# Antibody substitutions against a Bacillota nucleotidyltransferase domain-containing protein

Target, a nucleotidyltransferase domain-containing protein from Bacillota: MIDMQQKEALEAIKRIVIKHLRDTGARVYLFGSWVRGEQQHSSDIDVGVWYEYPLPSGTLSYLREALEESTIPYTVDLVDLTRTNSDFRESVFKEGKLWNA

Starting antibody Fv, numbered sequentially along each chain: VH: EVQLVESGGGLVQPGGSLRLSCAASGFTFRRYEMHWVRQAPGKGLEWVAATYPKFRFRTYADSVKGRFTISADTSKNTAYLQMNSLRAEDTAVYYCARGSPDDASAFEYWGQGTLVTVSS VL: DIQMTQSPSSLSASVGDRVTITCRASQSVSDFLAWYQQKPGKAPKLLIYSVDTLASGVPSRFSGSRSGTDFTLTISSLQPEDFATYYCQQGYDKYTFGQGTKVEIK

Computed backbone of the complex, before any changes:
């Protein structure tokens, strides 16, 4: 069950991520325990990024830094789905929630 | 400093079993894919298996599927390769590896390797 | 599986020579192509990832390029420490290595 503070955090993360990935054509997925409603208070928020064309150099590093320096009270684990194992990436496509549809 | 240390190699007969360990340090272990890559004596490199410990994800090369099991214990920062029904062609140095910080599809961090010999 | 075919399987060269090693993928691997150097008794060392990006600490005499599914590692001026075996690797669909190219002193 996601409470109001958790929902506000997800929306803040979503805004930061989508802003940094504008005009790249990247797809952004929420996945892991937060999609299933199984998150614990200390659980990371797992966010996956898939891109068809190479991102500008440093894009994901800057995004990770922006998330870490934000006031969001959760740790965000930003996963480069494009570079992960293809079987793992496929599982996220099936079970994750697309944020920028 | 990232370090990967393999152990558990040795001599085993065909049909036998062996468990390899990869002790990791210097990074947040549960957040990275861990890989096993092997090299038969005088031969090239062959990827064997991967796990993503945080997500309990596991995948295997076709040559070992059904015989080998990769796993991880995040409390010990250790990946494992359980090898069953061993064959002579499994004889190799087994390396554990982790992806580059900039490109997880390429392996920047390697252990020293551990030798597995499958022989009568 | 994606097959990676390296050529030549071995070559002999002198210090100062320009050395070129090629790797052909059996299908598109996008830019998921890496090159490794391996010396006897040691783990592989990553030289290049994403086709043409040098790994940290790798000398600029190493470079990578592509033409379609053909990938090239170039050593512009061979040094004594460069005598080793070189492997290409795709990471697009699981992971496949080429069979290796041994670079020997002439």
């Amino acid at each position: 069950m996601i409470d109001m503070q958790q929902k506000e955090a997800l929306e803040a993360i979503k805004r930061i991520v989508i802003k940094h990935l504008r005009d790249t054509g990247a797809r952004v997925y929420l996945f892991g325990s937060w999609v299933r409603g199984e998150q614990q208070h200390s659980s990371d928020i797992d966010v996956g990024v898939w891109y068809e064309y190479p991102l500008p150099s440093g894009t994901l590093s800057y995004l990770r830094e922006a998330l870490e320096e934000s006031t969001i009270p959760y740790t965000v684990d930003l996963v480069d789905l494009t570079r992960t194992n293809s079987d793992f990436r496929e599982s996220v496509f099936k079970e994750g929630k697309l944020w920028n549809a | 400093e990232v370090q990967l240390v393999e152990s558990g190699g040795g001599l085993v007969q065909p049909g036998g079993s062996l468990r390899l360990s990869c002790a990791a340090s210097g990074f947040t272990f549960r957040r990275y894919e861990m890989h096993w890559v092997r090299q038969a004596p005088g031969k090239g490199l062959e990827w064997v298996a991967a796990t993503y410990p945080k997500f309990r994800f596991r995948t295997y090369a076709d040559s070992v599927k059904g015989r080998f099991t990769i796993s991880a214990d995040t409390s010990k920062n250790t990946a494992y390769l359980q090898m069953n029904s061993l064959r002579a062609e499994d004889t190799a140095v087994y390396y554990c590896a982790r992806g580059s910080p900039d490109d997880a599809s390429a392996f920047e961090y390697w252990g020293q390797g551990t030798l597995v010999t499958v022989s009568s | 599986d994606i097959q990676m075919t390296q050529s030549p399987s071995s070559l002999s060269a002198s210090v100062g020579d320009r050395v070129t090693i090629t790797c052909r993928a059996s299908q598109s691997v996008s830019d998921f192509l890496a090159w490794y150097q391996q010396k006897p008794g040691k783990a592989p060392k990553l030289l290049i990832y994403s086709v043409d990006t040098l790994a940290s600490g790798v000398p600029s005499r190493f470079s990578g390029s592509r033409s379609g599914t053909d990938f090239t590692l170039t050593i512009s001026s061979l040094q004594p420490e460069d005598f080793a075996t070189y492997y290409c690797q795709q990471g697009y669909d699981k992971y496949t290595f080429g069979q290796g190219t041994k670079v020997e002193i002439k």

All structures and changes in binding described here were computed, not measured.

## Heavy F55→Y + light S50→E

Heavy F55, in CDR-H2, lay against target F31, D46 and F88, while light S50, in CDR-L2, grazed target R83. The mutant was predicted to bind more weakly than the starting design, which remained the current lead. Heavy Y55 added a hydrogen bond to target D46 and light E50 a salt bridge to target R83, so the new contacts did not explain the loss.

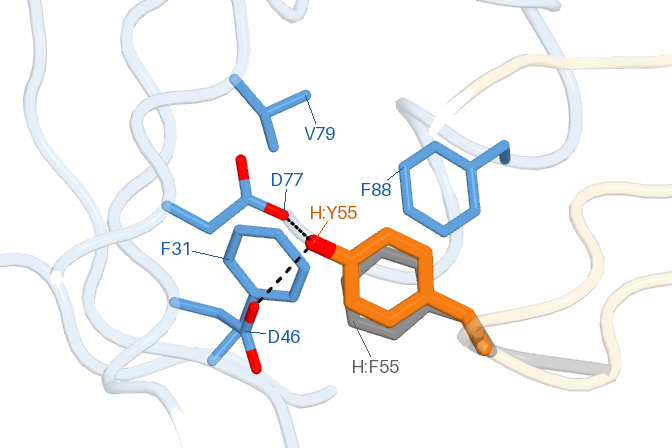
Heavy F55→Y near target F31, D46 and F88, with the old side chain gray, the new one orange and target residues blue. In every panel, a dashed line is a polar contact in that particular model; the discussion ignores those that don't recur across predictions.

## Heavy S105→P + light F32→Y

Heavy S105, in CDR-H3, brushed target R83, and light F32, in CDR-L1, rested on target T82 and R83. A large predicted loss followed, and the mutant could not be placed reliably on the target. Proline may have distorted its loop, but the tyrosine could also have been responsible.

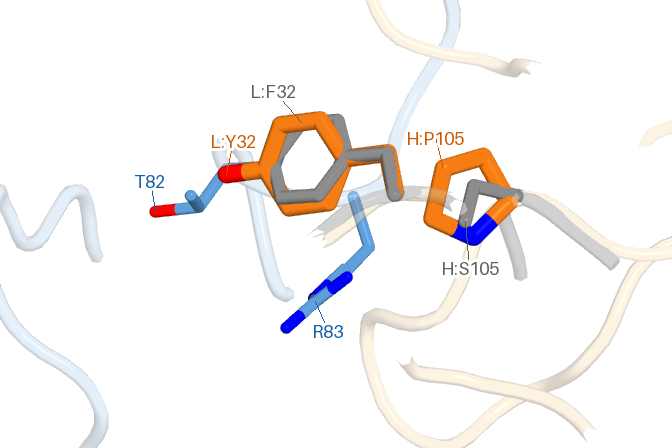
Light F32→Y + heavy S105→P, laid onto the earlier pose beside target T82 and R83.

## Heavy P53→A + heavy F55→Y + light F32→L

Heavy P53, in CDR-H2, had no lasting target contact. Heavy F55 touched target F31, D46 and F88, and light F32 touched target T82 and R83. These substitutions were predicted to strengthen binding, and all three entered the current lead.

Heavy A53 stayed clear of the target, light L32 retained only target R83, and heavy Y55 again combined packing with a hydrogen bond to target D46. Tyrosine plausibly suited this partly aromatic, partly acidic patch, but its presence in both a gain and a loss showed that the accompanying substitutions mattered.

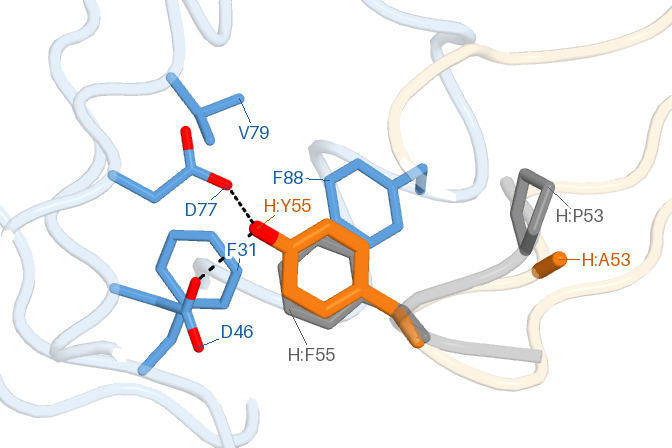
Heavy F55→Y + P53→A, with target F31, D46 and F88.

## Heavy D102→M + heavy A104→S

In CDR-H3, heavy D102 had no persistent partner and heavy A104 leaned on target R83. The pair was predicted to destabilize the complex. Heavy M102 reached target R64, and heavy S104 made a backbone hydrogen bond with target R83, neither an evident cause of the loss.

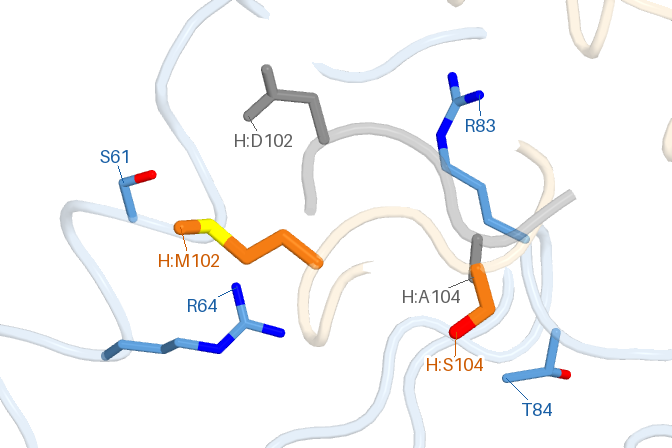
Heavy A104→S + D102→M, with target R64, R83 and T84.

## Heavy E33→D + light Y92→F

Heavy E33, in CDR-H1, touched target T84 and N85 and hydrogen-bonded to the latter's backbone. Light Y92, in CDR-L3, had a backbone hydrogen bond with target R89. Binding was predicted to weaken. Light F92 bonded to target S86 instead, while heavy D33 lost contact, probably because aspartate was too short.

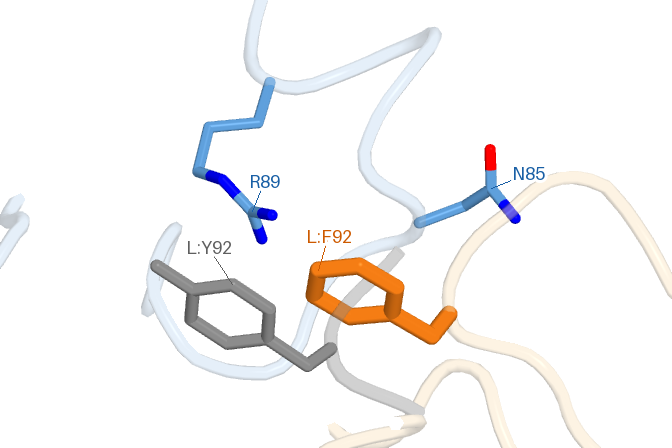
Light Y92→F, with target N85 and R89.

## Heavy R31→K + heavy G99→A + heavy P101→S + heavy S105→T

Heavy R31, in CDR-H1, formed salt bridges with target D44 and D77. In CDR-H3, heavy G99 and P101 lacked stable contacts, and heavy S105 shared a backbone hydrogen bond with target R83. The mutant was predicted to bind more tightly and became the current lead.

Of the four new residues, only heavy T105 held steady contact, against target R83 and T84. Heavy A104 now made a backbone bond to target R83, and light Y95 gained a hydrogen bond to target N85. A closer fit along this target loop may have outweighed the lost salt bridges, although no substitution was tested alone.

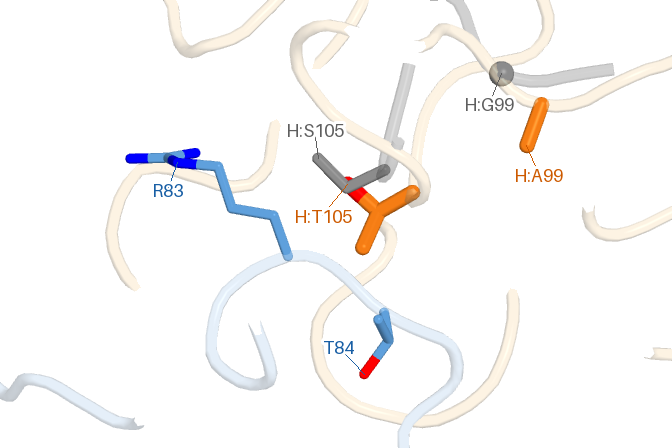
Heavy S105→T + G99→A, with target R83 and T84.

## Heavy E33→I + heavy Y55→F + heavy A99→G + light K94→S

Heavy E33 and Y55 hydrogen-bonded to target N85 and D46, respectively, while heavy A99 made no firm contact. Light K94, in CDR-L3, had a backbone bond to target S86 and a salt bridge to target D87. The predicted loss was large. All those bonds disappeared, as did the salt bridge from heavy D103 to target R83, and new backbone bonds from CDR-L3 apparently could not compensate.

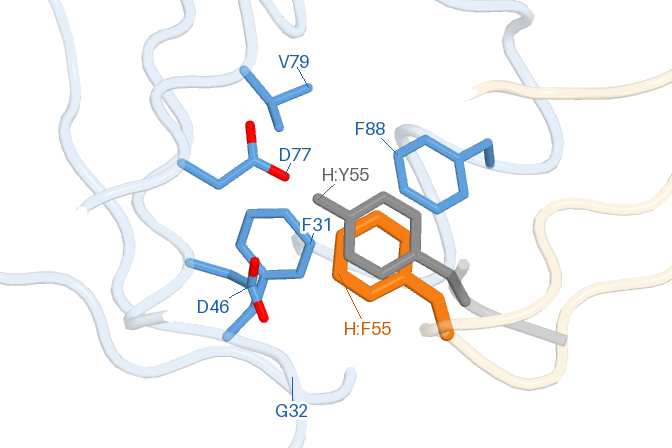
Heavy Y55→F, with target F31, G32, D46 and F88.

## Heavy Y55→R + light D31→S + light S50→G

Heavy Y55 occupied the patch around target F31, D46 and F88. Light D31, in CDR-L1, formed a salt bridge with target R83, to which light S50 hydrogen-bonded. The substitutions were predicted to weaken binding sharply, leaving no trustworthy pose. Removing an aromatic ring and two partners of the arginine probably undermined both sites.

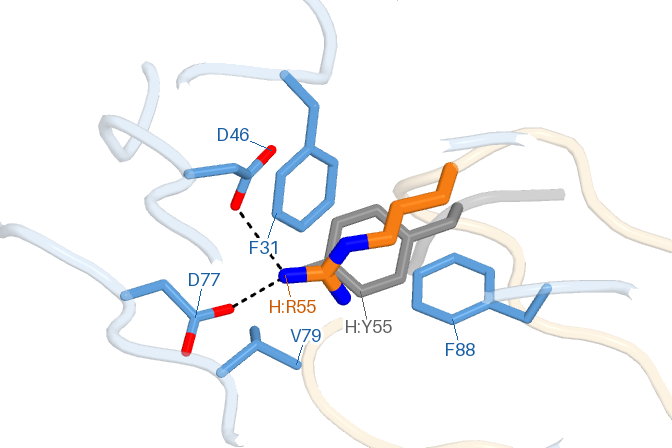
Heavy Y55→R, with target F31, D46 and F88.

## Heavy F57→T + heavy D103→W + heavy A104→S + light Y92→G

Heavy F57, in CDR-H2, covered target N85, D87 and F88. Heavy D103 and A104 held target R83 by a salt bridge and a backbone bond, and light Y92 bonded to target R89. The mutant was predicted to bind much more weakly. The antibody shifted, with heavy W103 on target V79 and F88 and heavy T57 only skimming target S91. The new packing seemingly could not replace the lost ring and charge pair.

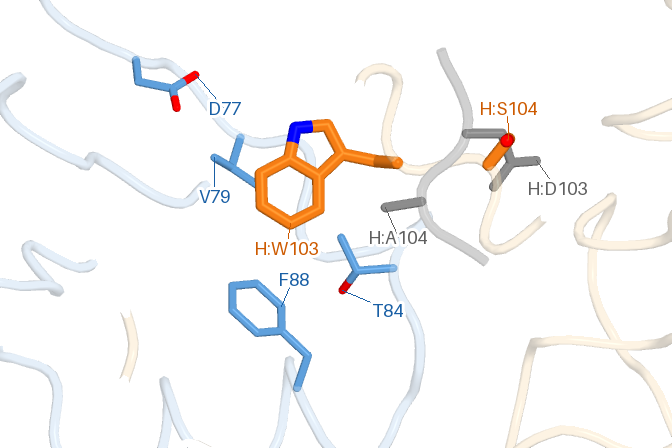
Heavy D103→W + A104→S, with the old binder laid onto the new pose near target V79, T84 and F88.

## Heavy K54→R + heavy F57→W + heavy D102→E + light L32→H

Heavy K54, in CDR-H2, formed salt bridges with target D44, D46 and D77, and heavy F57 lay across target N85, D87 and F88. Heavy D102 grazed target R83, on which light L32 rested. The complex was predicted to be greatly destabilized, and no dependable pose emerged. The heavy substitutions preserved charge or aromatic character but added bulk, which may have crowded the interface.

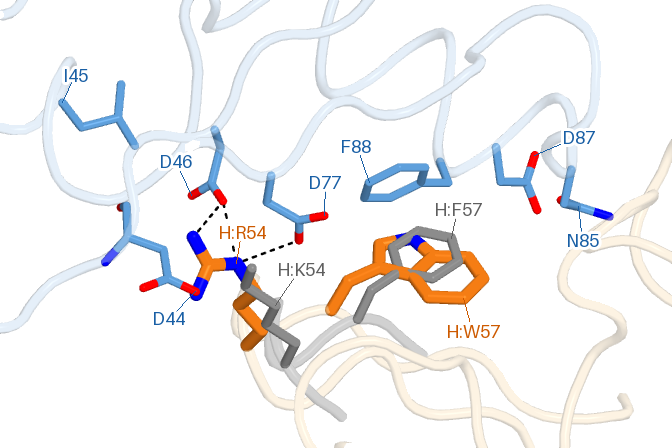
Heavy K54→R + F57→W, with target D44, D46, D77 and F88.

## Heavy Y52→Q + heavy Y55→F + heavy D102→V + heavy A104→S

Heavy Y52, in CDR-H2, pressed on target F88, and heavy Y55 hydrogen-bonded to target D46. Heavy D102 brushed target R83, while heavy A104 bonded to its backbone. The result was a predicted loss. Both hydrogen bonds vanished, and heavy Q52 and V102 made no lasting contact. Polar glutamine was probably a poor partner for the target's phenyl ring.

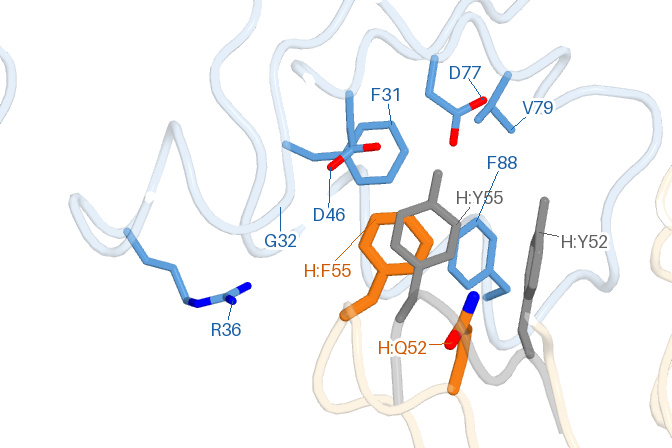
Heavy Y55→F + Y52→Q, with target F31, D46 and F88.

## Heavy D103→G + heavy T105→S + light D31→E

Heavy D103 and light D31 both formed salt bridges with target R83, and heavy T105 sat against target R83 and T84. Far weaker binding was predicted. The pose moved, both new heavy residues lost contact, and light E31 scarcely reached the arginine. Retaining one negative charge was apparently not enough to hold it.

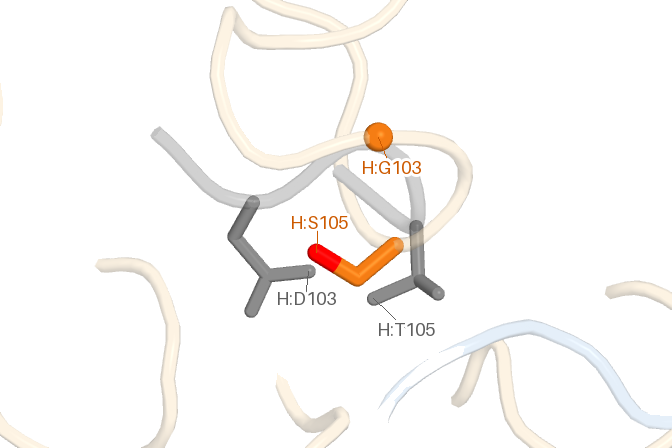
Heavy T105→S + D103→G, with the old binder laid onto the new pose and no target residue near enough to draw.

## Heavy E33→F + heavy Y52→L

Heavy E33 touched target N85 and hydrogen-bonded to its backbone, while heavy Y52 contacted target F88. This pair was predicted to stabilize the complex and was carried into the current lead.

Heavy F33 packed against target N85 and F88, heavy L52 kept the contact with target F88, and heavy K31 gained a salt bridge to target D44. Phenylalanine spanned a gap that aspartate and isoleucine had not, perhaps helped by the smaller leucine. Nonpolar packing around target F88 likely repaid the lost hydrogen bond.

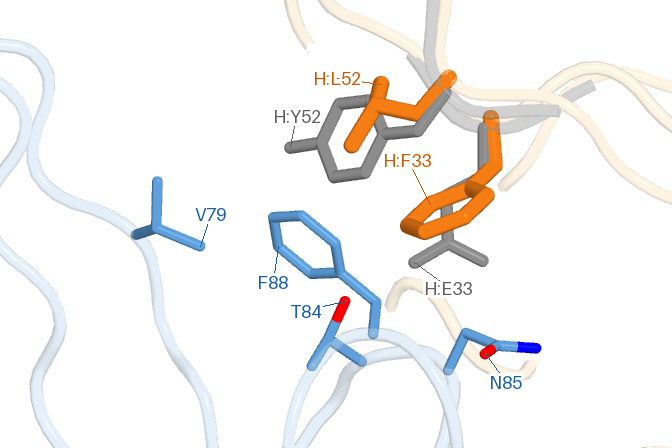
Heavy E33→F + Y52→L, with target V79, N85 and F88.

## Heavy F33→E + heavy L52→R + heavy D102→M + light D31→S

Heavy F33 and L52 both met target F88. Heavy D102 lightly touched target R83, which light D31 held by a salt bridge. The mutant was predicted to bind far more weakly. Heavy R52 still reached target F88, but heavy E33 and light S31 lost contact, and the salt bridge from heavy D103 broke too. Poorer nonpolar packing and the release of target R83 probably both contributed.

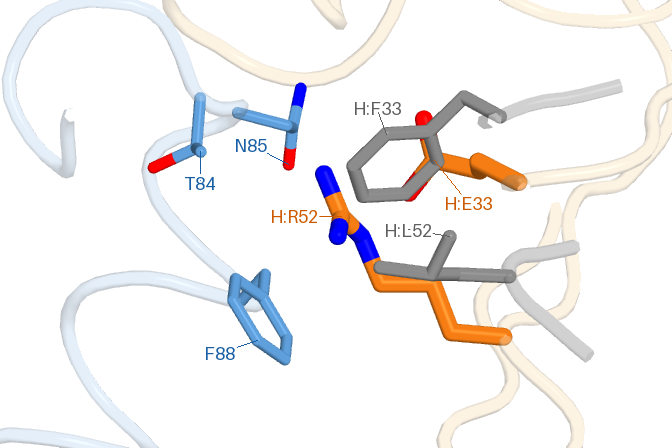
Heavy F33→E + L52→R, with target T84, N85 and F88.

## Heavy Y55→N + light L32→I + light S50→G

Heavy Y55 engaged target F31, D46 and F88, while light L32 packed against target R83 and light S50 hydrogen-bonded to it. These substitutions brought a large predicted loss. Heavy N55 kept only target F88, and both light residues made merely glancing contacts. Asparagine was probably too small to stand in for the ring.

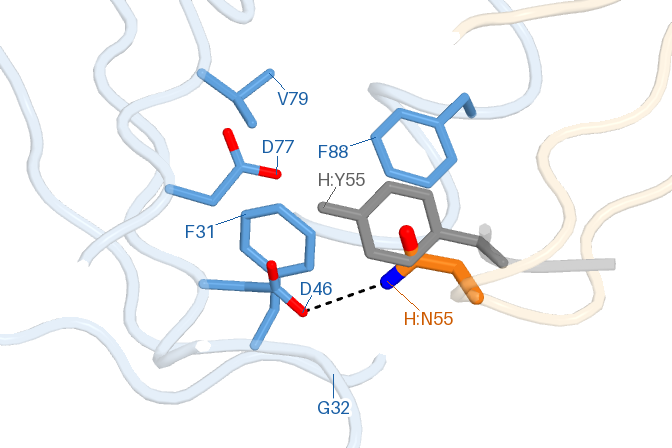
Heavy Y55→N, with target F31, D46 and F88.

## Heavy D103→Q + light S50→V + light K94→E

Heavy D103 and light S50 held target R83 by a salt bridge and a hydrogen bond, and light K94 had a backbone bond to target S86. Binding was predicted to weaken greatly. Neutral heavy Q103 and nonpolar light V50 hardly touched the arginine, and light E94 placed a negative charge near target D87, probably adding repulsion.

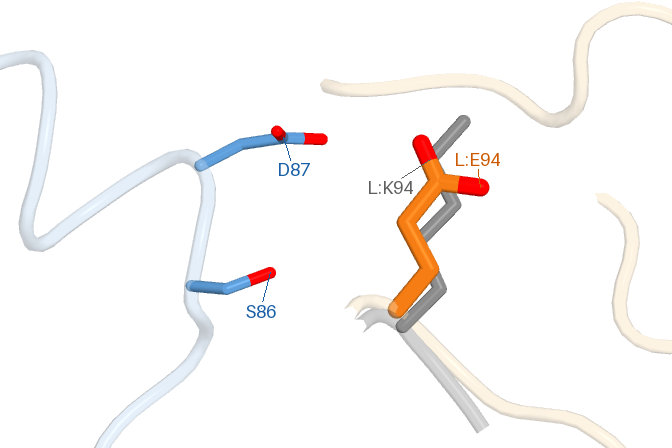
Light K94→E, with target S86 and D87.

## What the predictions favor

The best design combined heavy R31→K + E33→F + Y52→L + P53→A + F55→Y + G99→A + P101→S + S105→T with light F32→L. It was predicted to bind much more tightly than the starting antibody, through a confidently modelled interface.

Final sequence: VH: EVQLVESGGGLVQPGGSLRLSCAASGFTFRKYFMHWVRQAPGKGLEWVAATLAKYRFRTYADSVKGRFTISADTSKNTAYLQMNSLRAEDTAVYYCARASSDDATAFEYWGQGTLVTVSS VL: DIQMTQSPSSLSASVGDRVTITCRASQSVSDLLAWYQQKPGKAPKLLIYSVDTLASGVPSRFSGSRSGTDFTLTISSLQPEDFATYYCQQGYDKYTFGQGTKVEIK

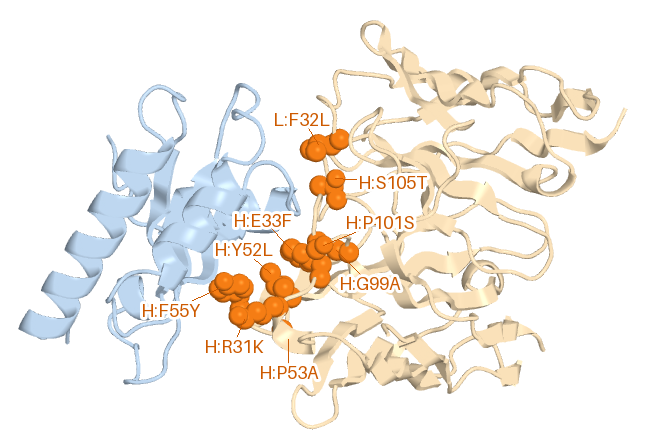
The final complex, with the target pale blue, the binder pale orange and side chains that differ from the start as orange spheres.

The predictions favored nonpolar packing around target F88 from heavy F33, L52, Y55 and F57, with the tyrosine also hydrogen-bonding to target D46. The acidic patch of target D44, D46 and D77 suited positive side chains: heavy K54 reached all three, and heavy R30 and K31 joined it at target D44. Target R83 was best held by two aspartates, heavy D103 and light D31, supported by hydrogen bonds from light S50 and heavy A104 and packing from heavy T105 and light L32. Heavy T59, light K94 and light Y95 added hydrogen bonds along target N85 to D87.

Although substitutions were never isolated, the predictions argued against replacing either aspartate or light S50, removing the ring at heavy 55 or 57, putting serine at heavy 104, or placing an acid near target D87. Extra polar contacts did not by themselves ensure a predicted gain.